An antibody Fv against a DUF3572 family protein

The target is a DUF3572 family protein from Pseudomonadota, or possibly one domain of it. The site spans several helices and their neighbouring loops, mixing charged side chains, hydrophobic patches and exposed backbone.

Target sequence: MPRLRPDRITPDDAETIALQALGFLADDPQRVSRFLSLTGTDPGQLRAEAKNRDFQVATLDYMLSDESLLLAFCQEAGIDPIAIGPAHALLSGQS

Starting Fv sequence: VH: QVQLVQSGAEVKKPGASVKVSCKASGYIHTSDNINWMRQAPGQGLEWMGWITRNSGGTKYADKFQGRVTFTLDTSISTAYMELSRLRSDDTAVYYCARLYQKDPKLDYWGQGTLVTVSS VL: DVVMTQSPLSLPVTLGQPASISCRSSQSLEDIVGDNLLHWYLQKPGQSPQLLIYKASNRFSGVPDRFSGSGSGTDFTLKISRVEAEDVGVYYCMQSLGGPITFGQGTKLEIK

Predicted starting complex, target first:
């Protein structure tokens, strides 16, 4: 019974997911505006903040707080929804 | 290294279905997915959709919605593409490929499966 | 859907000479961190596509340095500094930024 890998998220996976989630938000003006408002983030700083680990955590927090948004993101990005919680935990320093 | 091995060529009549397998070996990250493309003789590449590696979530290109189904058997690391109600213009080589989510890029491709639809 | 347009569609080249292939997208392929999600593939006769260049300018493992990619936003170029016989095939650009993955029409490179 060969399995390629157990269900694991690497640190690179976690960052990739967070950046893709941010890109998904940025593609919809209403979504990104709400997110930036809730996180107190200047729209002009978005690209600089994208690589900031705390901002990546905030992005995944936002996704996890809204199931319909989370599922829409995963459907668009081709990401298994079971990966999001572990990705968030890795970025936040929890596993 | 990732290797994708597809099932052999198929000859089908119009109206039938075909199921192509894609067996993966090597490491595929949980965030990666398996994509399906096809290429009609003398034509370019056409994306058909993807399936996620664990939960089996799918996305289908609009053109194939309602005719194509992607499935998984994780116990044997194999993805499947089934195309129903075949027509002569479904004659093509069908490819699976791994999408590496970091870039995202299709870096490892199967060898292709020729499906010929003729009466 | 993002439309990918290649030119030329047919590219006869003399061995040892340079070759250049253009790919234009209907919208910017730049992602949130500034990477261009445009990739180049070569499909040699009778083979599956193989990755050459990813994210506009990065050579994939094992790809000779005579291949290079450039461009940003909506305009991208693949260059071969000196064409060899093994470079014959169809070249495709592909975008993975938005919506369905889409490919260019292909550029058939052949030795004249």
């Amino acid at each position: 019974m060969p399995r390629l890998r157990p269900d694991r998220i690497t640190p690179d996976d976690a960052e990739t997911i967070a950046l893709q989630a941010l890109g998904f938000l940025a593609d919809d003006p209403q979504r990104v505006s709400r997110f930036l408002s809730l996180t107190g983030t200047d729209p002009g700083q978005l690209r600089a903040e994208a690589k900031n680990r705390d901002f990546q955590v905030a992005t995944l927090d936002y996704m996890l707080s809204d199931e319909s948004l989370l599922l829409a993101f995963c459907q668009e990005a081709g990401i298994d929804p079971i990966a999001i919680g572990p990705a968030h935990a890795l970025l936040s320093g929890q596993s | 290294q990732v290797q994708l091995v597809q099932s052999g060529a198929e000859v089908k009549k119009p109206g039938a279905s075909v199921k192509v397998s894609c067996k993966a070996s090597g490491y595929i990250h949980t965030s990666d997915n398996i994509n399906w493309m096809r290429q009609a003789p003398g034509q370019g590449l056409e994306w058909m959709g993807w399936i996620t590696r664990n939960s089996g979530g799918t996305k289908y290109a609009d053109k194939f919605q309602g005719r194509v189904t992607f499935t998984l058997d994780t116990s044997i690391s194999t993805a499947y593409m089934e195309l129903s109600r075949l027509r002569s213009d479904d004659t093509a080589v069908y490819y699976c490929a791994r999408l590496y989510q970091k870039d995202p890029k299709l870096d490892y491709w199967g060898q292709g499966t020729l499906v010929t639809v003729s009466s | 859907d993002v439309v990918m347009t290649q030119s030329p569609l047919s590219l006869p080249v003399t061995l040892g000479q340079p070759a250049s292939i253009s790919c234009r997208s209907s919208q910017s392929l730049e992602d949130i961190v500034g990477d261009n999600l445009l990739h180049w593939y070569l499909q040699k006769p009778g083979q599956s596509p193989q990755l050459l260049i990813y994210k506009a300018s990065n050579r994939f493992s094992g790809v000779p340095d005579r291949f290079s990619g450039s461009g940003s936003g909506t305009d991208f170029t693949l260059k071969i500094s000196r064409v060899e016989a093994e470079d014959v095939g169809v070249y495709y650009c592909m975008q993975s930024l938005g919506g369905p993955i889409t490919f260019g029409q292909g550029t058939k490179l052949e030795i004249k």

Binder residues are marked HC for the heavy chain or LC for the light chain, and unmarked residues are the target's. Numbering runs sequentially along each chain and follows no antibody scheme. Every structure and every effect on binding described here comes from computation, with nothing measured in an experiment.

The first variant changes HC Thr52 to Leu in CDR-H2, where the threonine rests against Ile79 and Asp80 of the target. Predicted binding is stronger, and this becomes the best design so far. Leucine keeps both contacts and reaches Gly78, while HC Gln101 gains packing against Gln20. The larger hydrophobic side chain probably covers this target loop more fully.

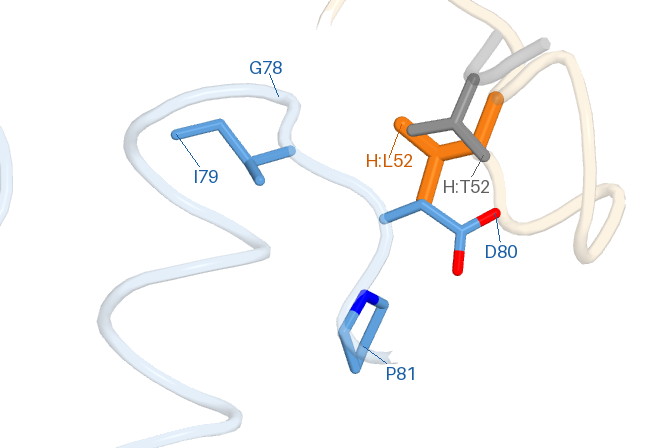
HC Thr52 to Leu beside Gly78, Ile79 and Asp80, with the old side chain gray, the new one orange and target residues blue. These views use one predicted model apiece and draw its polar contacts as dashes; the description keeps to bonds found in a majority of the models.

The next variant combines HC Lys59 to Leu in CDR-H2 with HC Lys102 to Asn in CDR-H3. The lysines form salt bridges with Glu76 and Asp12, respectively. The pair is predicted to be very harmful and is dropped. The binder can no longer be placed reliably on the target. Losing two charge pairs is a plausible cause, though their shares cannot be separated here.

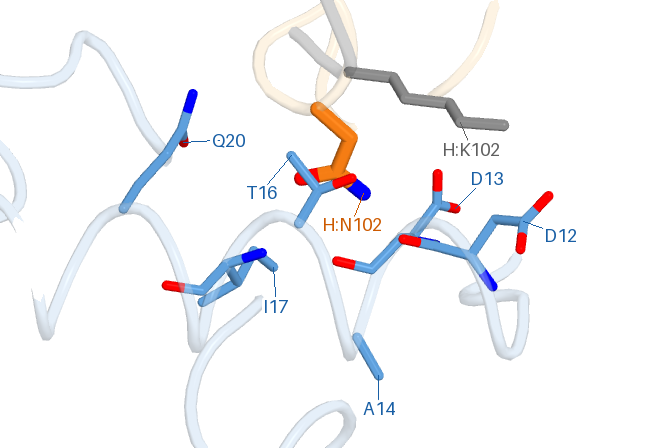
HC Lys102 to Asn near Asp12 and Asp13, overlaid on the earlier design's pose.

HC Lys102 to Gln, made alone, replaces just the partner of Asp12. Predicted binding is much weaker, so the lysine stays. Again no dependable arrangement of the complex emerges. Glutamine is long and polar but neutral, which suggests that the positive charge matters at this position.

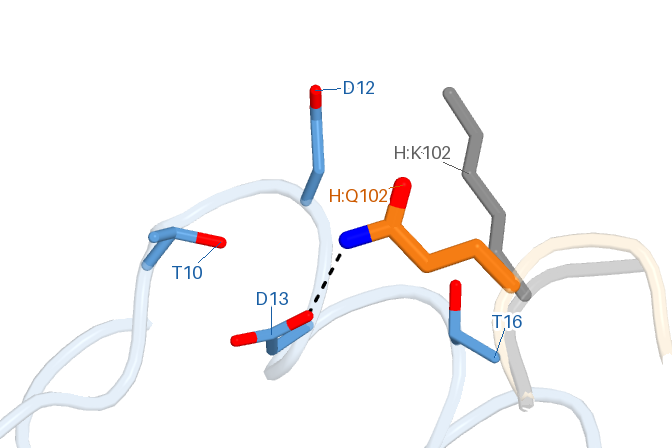
HC Lys102 to Gln with Thr10, Asp12, Asp13 and Thr16.

In CDR-L1, LC Gly34 to Asn adds a side chain where glycine only grazes Arg47. The mutation is predicted to be harmless but brings no gain, and it is not kept. Asparagine also makes little contact. Arg47 gains a hydrogen bond to the backbone of LC Asp31 and loses its salt bridge with LC Glu30, changes that may cancel.

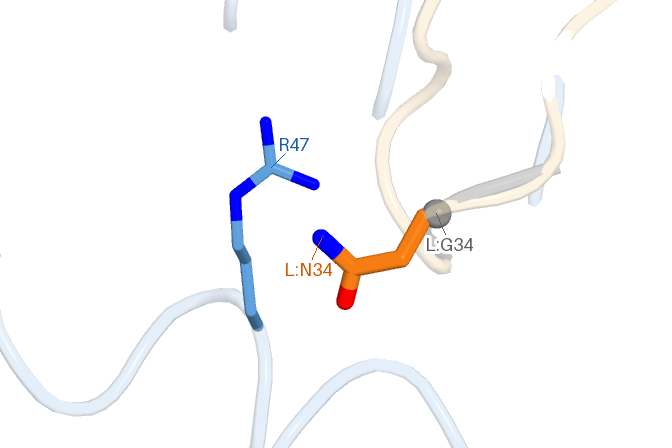
LC Gly34 to Asn beside Arg47.

HC Asn54 to Thr and HC Ser55 to Thr alter adjacent CDR-H2 residues. Both original residues hydrogen-bond to Asp80 through their backbones; the serine adds a side-chain bond, and the asparagine touches Leu4, Pro6 and Ile82. Predicted binding weakens sharply, and neither mutation is kept. The modelled complex is too uncertain to read. Two beta-branched residues may distort the turn that holds Asp80, although either could be responsible alone.

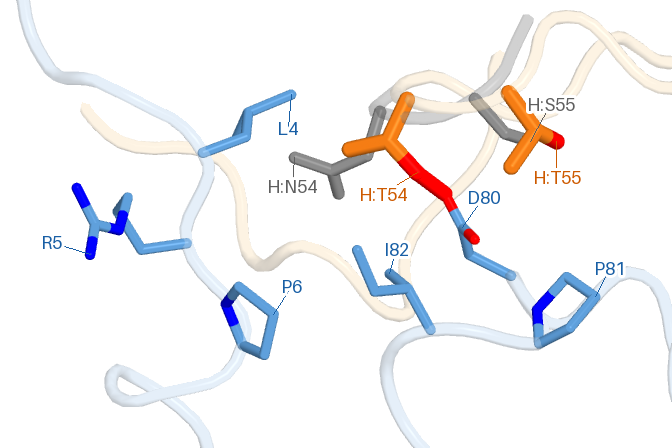
HC Asn54 to Thr and HC Ser55 to Thr near Leu4, Pro6, Asp80 and Ile82.

HC Trp50 to Leu replaces a CDR-H2 ring that lies against Gln75 and Gly78. This is predicted to be very harmful, and tryptophan is retained. The variant's position on the target is uncertain. Glycine leaves the target backbone exposed, and a broad, flat indole probably covers that surface better than leucine can.

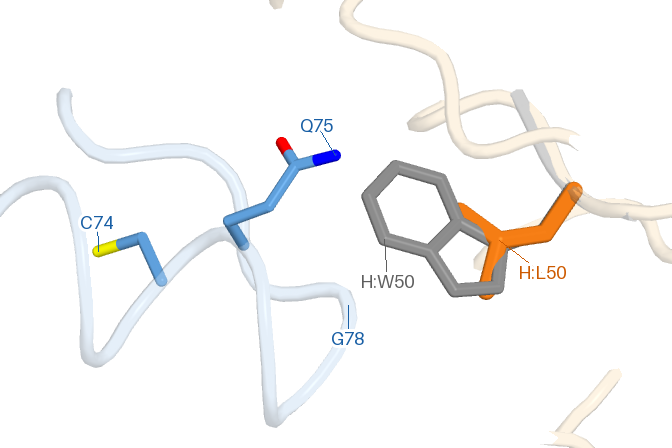
HC Trp50 to Leu near Cys74, Gln75 and Gly78, overlaid on the earlier design's pose.

LC Phe60 to Tyr in CDR-L2 comes together with LC Gly99 to Ser in CDR-L3. The phenylalanine has no consistent target contact, while the glycine backbone hydrogen-bonds to Glu76. Predicted binding is essentially unchanged, and the pair is set aside. Tyrosine makes no steady contact either. Serine adds hydrogen bonds to Glu76, but packing shifts around HC Trp50 and HC Gln101, perhaps offsetting them.

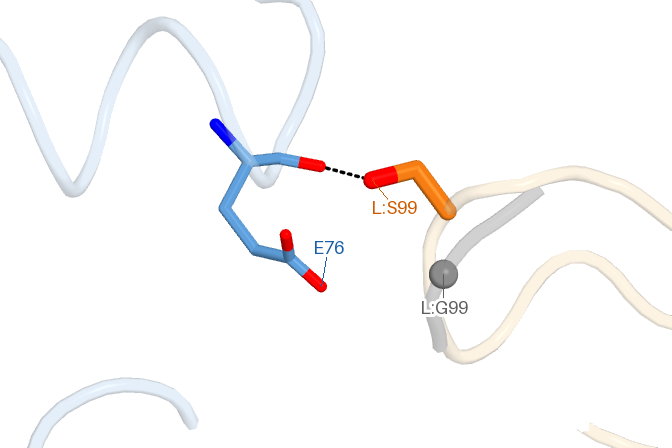
LC Gly99 to Ser beside Glu76.

HC Pro104 to Arg changes a CDR-H3 residue that scarcely reaches Gln20. Predicted binding is much stronger, making this the best design so far. Arginine lies against Gln20 and hydrogen-bonds to the backbone of Ala77, with some rearrangement of nearby packing. Its reach probably explains the gain, and a positive group suits the exposed carbonyls at the end of a helix, where Ala77 sits.

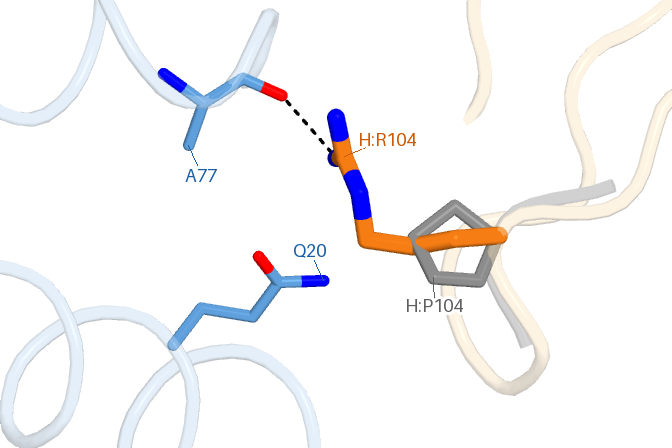
HC Pro104 to Arg with Gln20 and Ala77.

HC Lys102 to Pro is then paired with LC Glu30 to Val in CDR-L1, replacing the salt-bridge partners of Asp12 and Arg47. The combination is predicted to be harmful and is dropped. Proline touches Asp12 and Asp13, valine hardly meets Arg47, and HC Gln101 loses its backbone bond to Gln20. CDR-H1 gains hydrogen bonds but loses packing, and HC Asp32 comes close to the like-charged Asp13. Poorer charge matching is a likely reason.

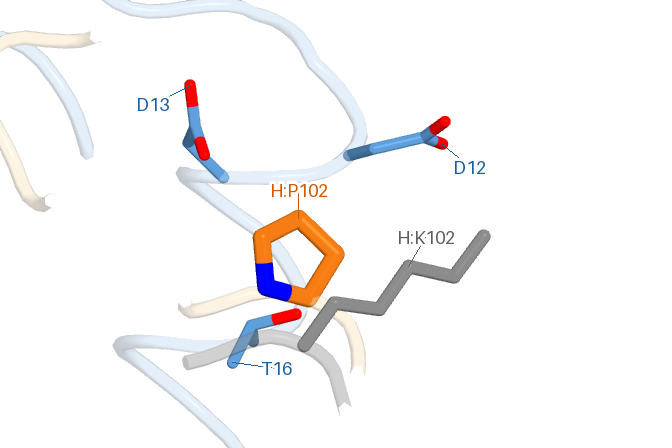
HC Lys102 to Pro near Asp12, Asp13 and Thr16.

Another variant joins HC Ser31 to Ile in CDR-H1 with LC Gly99 to Ser. Beforehand, HC Ser31 contacts Ile17 and LC Gly99 only brushes Glu76. Together the mutations are predicted to be very helpful, and both enter the best design so far. Isoleucine spreads across Asp13, Thr16 and Ile17, and the new serine's backbone bonds to Glu76. Fuller coverage of the helix may be the larger contribution, since the earlier variant containing LC Ser99 is neutral, but neither mutation is tested alone.

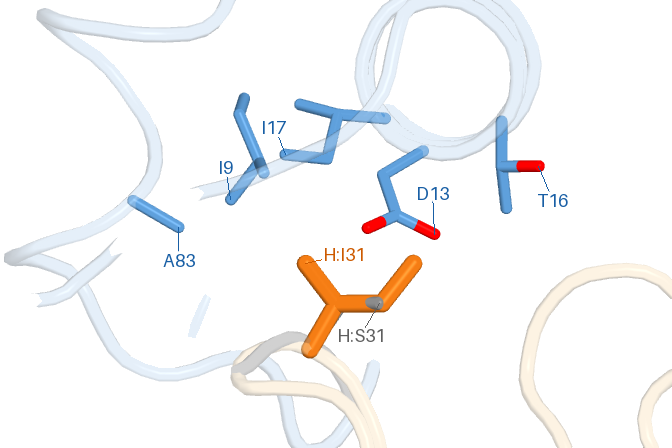
HC Ser31 to Ile with Asp13, Thr16 and Ile17.

HC Ile31 to His and HC Trp50 to His change that contact with Asp13, Thr16 and Ile17 along with the ring over Gln75 and Gly78. Predicted binding is far weaker, and both are discarded. HC His31 misses Thr16, HC His50 misses Gln75, and HC Gln101 loses its backbone bond to Gln20. Histidine may be too polar, or the wrong shape, for one or both packing sites.

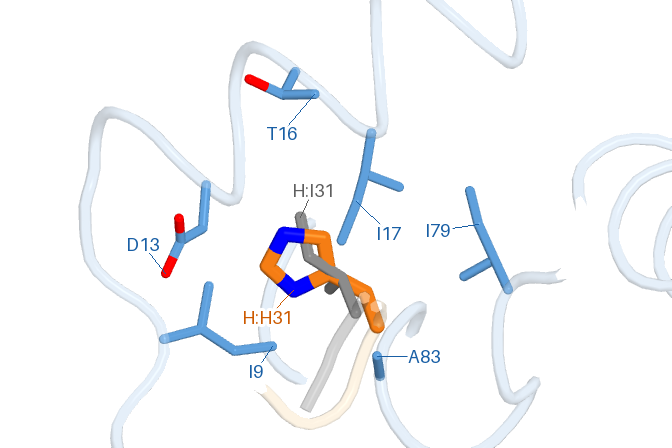
HC Ile31 to His near Asp13, Thr16 and Ile17.

LC Ile32 to Met alters a CDR-L1 residue that nestles against Leu19, Leu22 and Leu46 and bonds to Arg47 through its backbone. Predicted binding holds steady, so isoleucine remains. Methionine keeps the backbone bond and trades Leu19 for packing against Gly23 and Arg47. This patch seems to accept either hydrophobic shape.

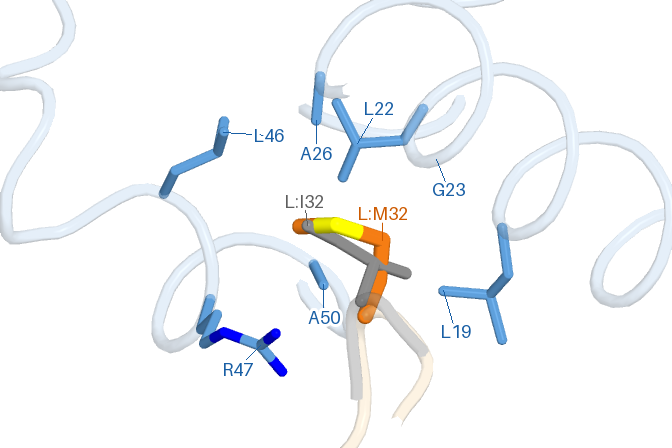
LC Ile32 to Met among Leu19, Leu22, Gly23, Leu46 and Arg47.

HC Ser55 to Asn replaces a residue that holds Asp80 through both backbone and side chain. The change is predicted to be harmless, with no advantage, and is not carried forward. Asparagine loses the backbone bond but makes a side-chain bond to Asp80, which appears to be sufficient.

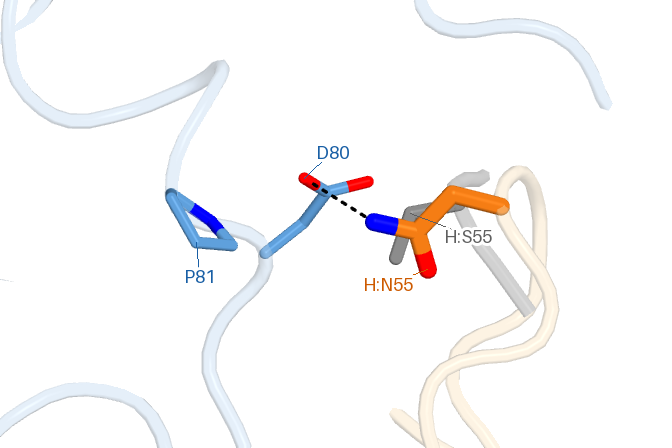
HC Ser55 to Asn beside Asp80 and Pro81.

HC Trp50 to Leu is next combined with HC Ser55 to His, altering the cover over Gln75 and Gly78 and the bonds to Asp80. Predicted binding is weaker, and the best design so far stands. Leucine touches only Gly78; histidine keeps a side-chain bond to Asp80 and meets Ile82, but lacks the backbone bond. LC Ser99 also loses its bond to Glu76. The missing indole is the likelier cause, given the earlier result for leucine alone.

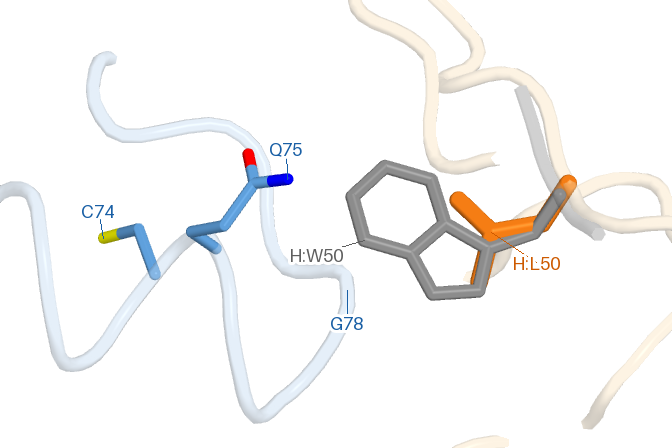
HC Trp50 to Leu with Cys74, Gln75 and Gly78.

LC Gly34 to Asp puts an acid where glycine makes only glancing contact with Arg47. Predicted binding is about the same, and glycine stays. Aspartate forms a salt bridge with Arg47 and LC Asp31 gains a backbone bond to it, but LC Glu30 loses its own bridge. The arginine apparently just changes partners.

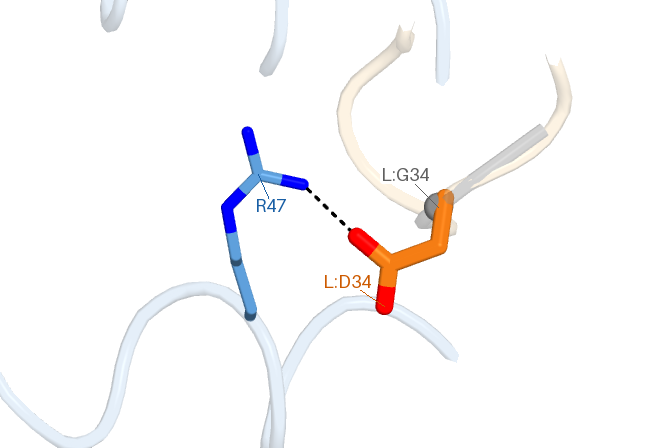
LC Gly34 to Asp beside Arg47.

LC Gly98 to His changes a CDR-L3 residue at the fringe of Glu76. It is predicted to be neutral and is not adopted. Histidine finds no lasting contact with the target, which probably explains the lack of effect.

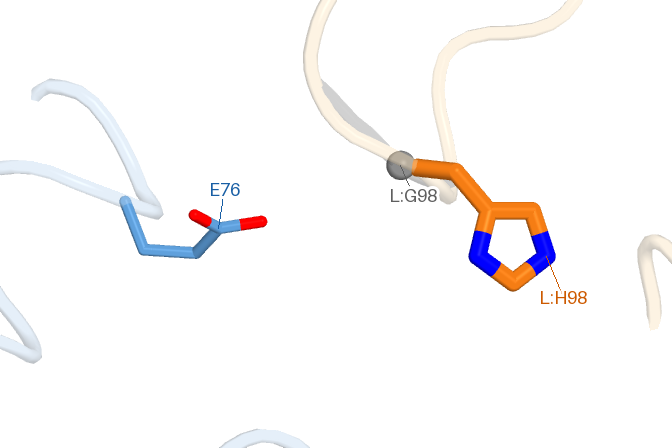
LC Gly98 to His near Glu76.

The best design overall carries HC Ser31 to Ile, HC Thr52 to Leu, HC Pro104 to Arg and LC Gly99 to Ser. Its predicted binding is much stronger than that of the start, and its interface is modelled with confidence.

Final Fv sequence: VH: QVQLVQSGAEVKKPGASVKVSCKASGYIHTIDNINWMRQAPGQGLEWMGWILRNSGGTKYADKFQGRVTFTLDTSISTAYMELSRLRSDDTAVYYCARLYQKDRKLDYWGQGTLVTVSS VL: DVVMTQSPLSLPVTLGQPASISCRSSQSLEDIVGDNLLHWYLQKPGQSPQLLIYKASNRFSGVPDRFSGSGSGTDFTLKISRVEAEDVGVYYCMQSLGSPITFGQGTKLEIK

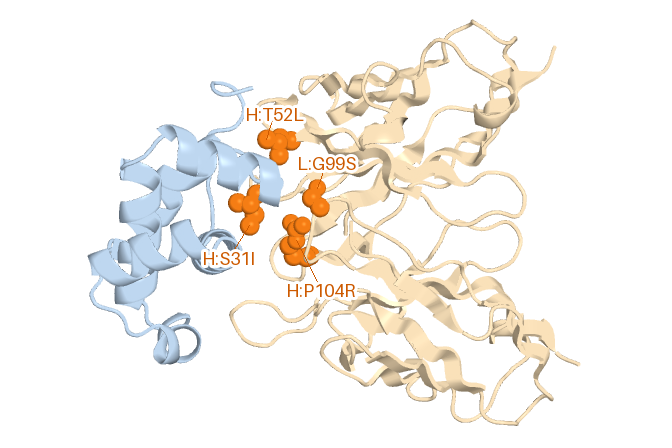
The final complex, with the target pale blue, the binder pale orange and side chains that differ from the start as orange spheres.

The predictions favor a binder that closely covers the target from Gln75 to Asp80. That means a broad aromatic ring at HC 50, a hydrophobic leucine at HC 52, serine or asparagine at HC 55 to bond with Asp80, and a long arginine at HC 104 to reach the Ala77 backbone. On the helix from Asp12 to Gln20, they favor a positive charge at HC 102 and isoleucine at HC 31, the latter in company with LC Ser99 at Glu76. HC Gln101, never varied, links these two regions through hydrogen bonds, while isoleucine or methionine at LC 32 covers the leucine patch.

The changes to avoid are shrinking HC Trp50, neutralizing HC Lys102, and placing threonines at both HC 54 and 55 or histidines at both HC 31 and 50. The salt bridges from HC Lys59 to Glu76 and LC Glu30 to Arg47 are prudent to keep, although neither residue is mutated alone. Side chains added at LC 34 or LC 98, which only exchange contacts or make none, bring no predicted gain.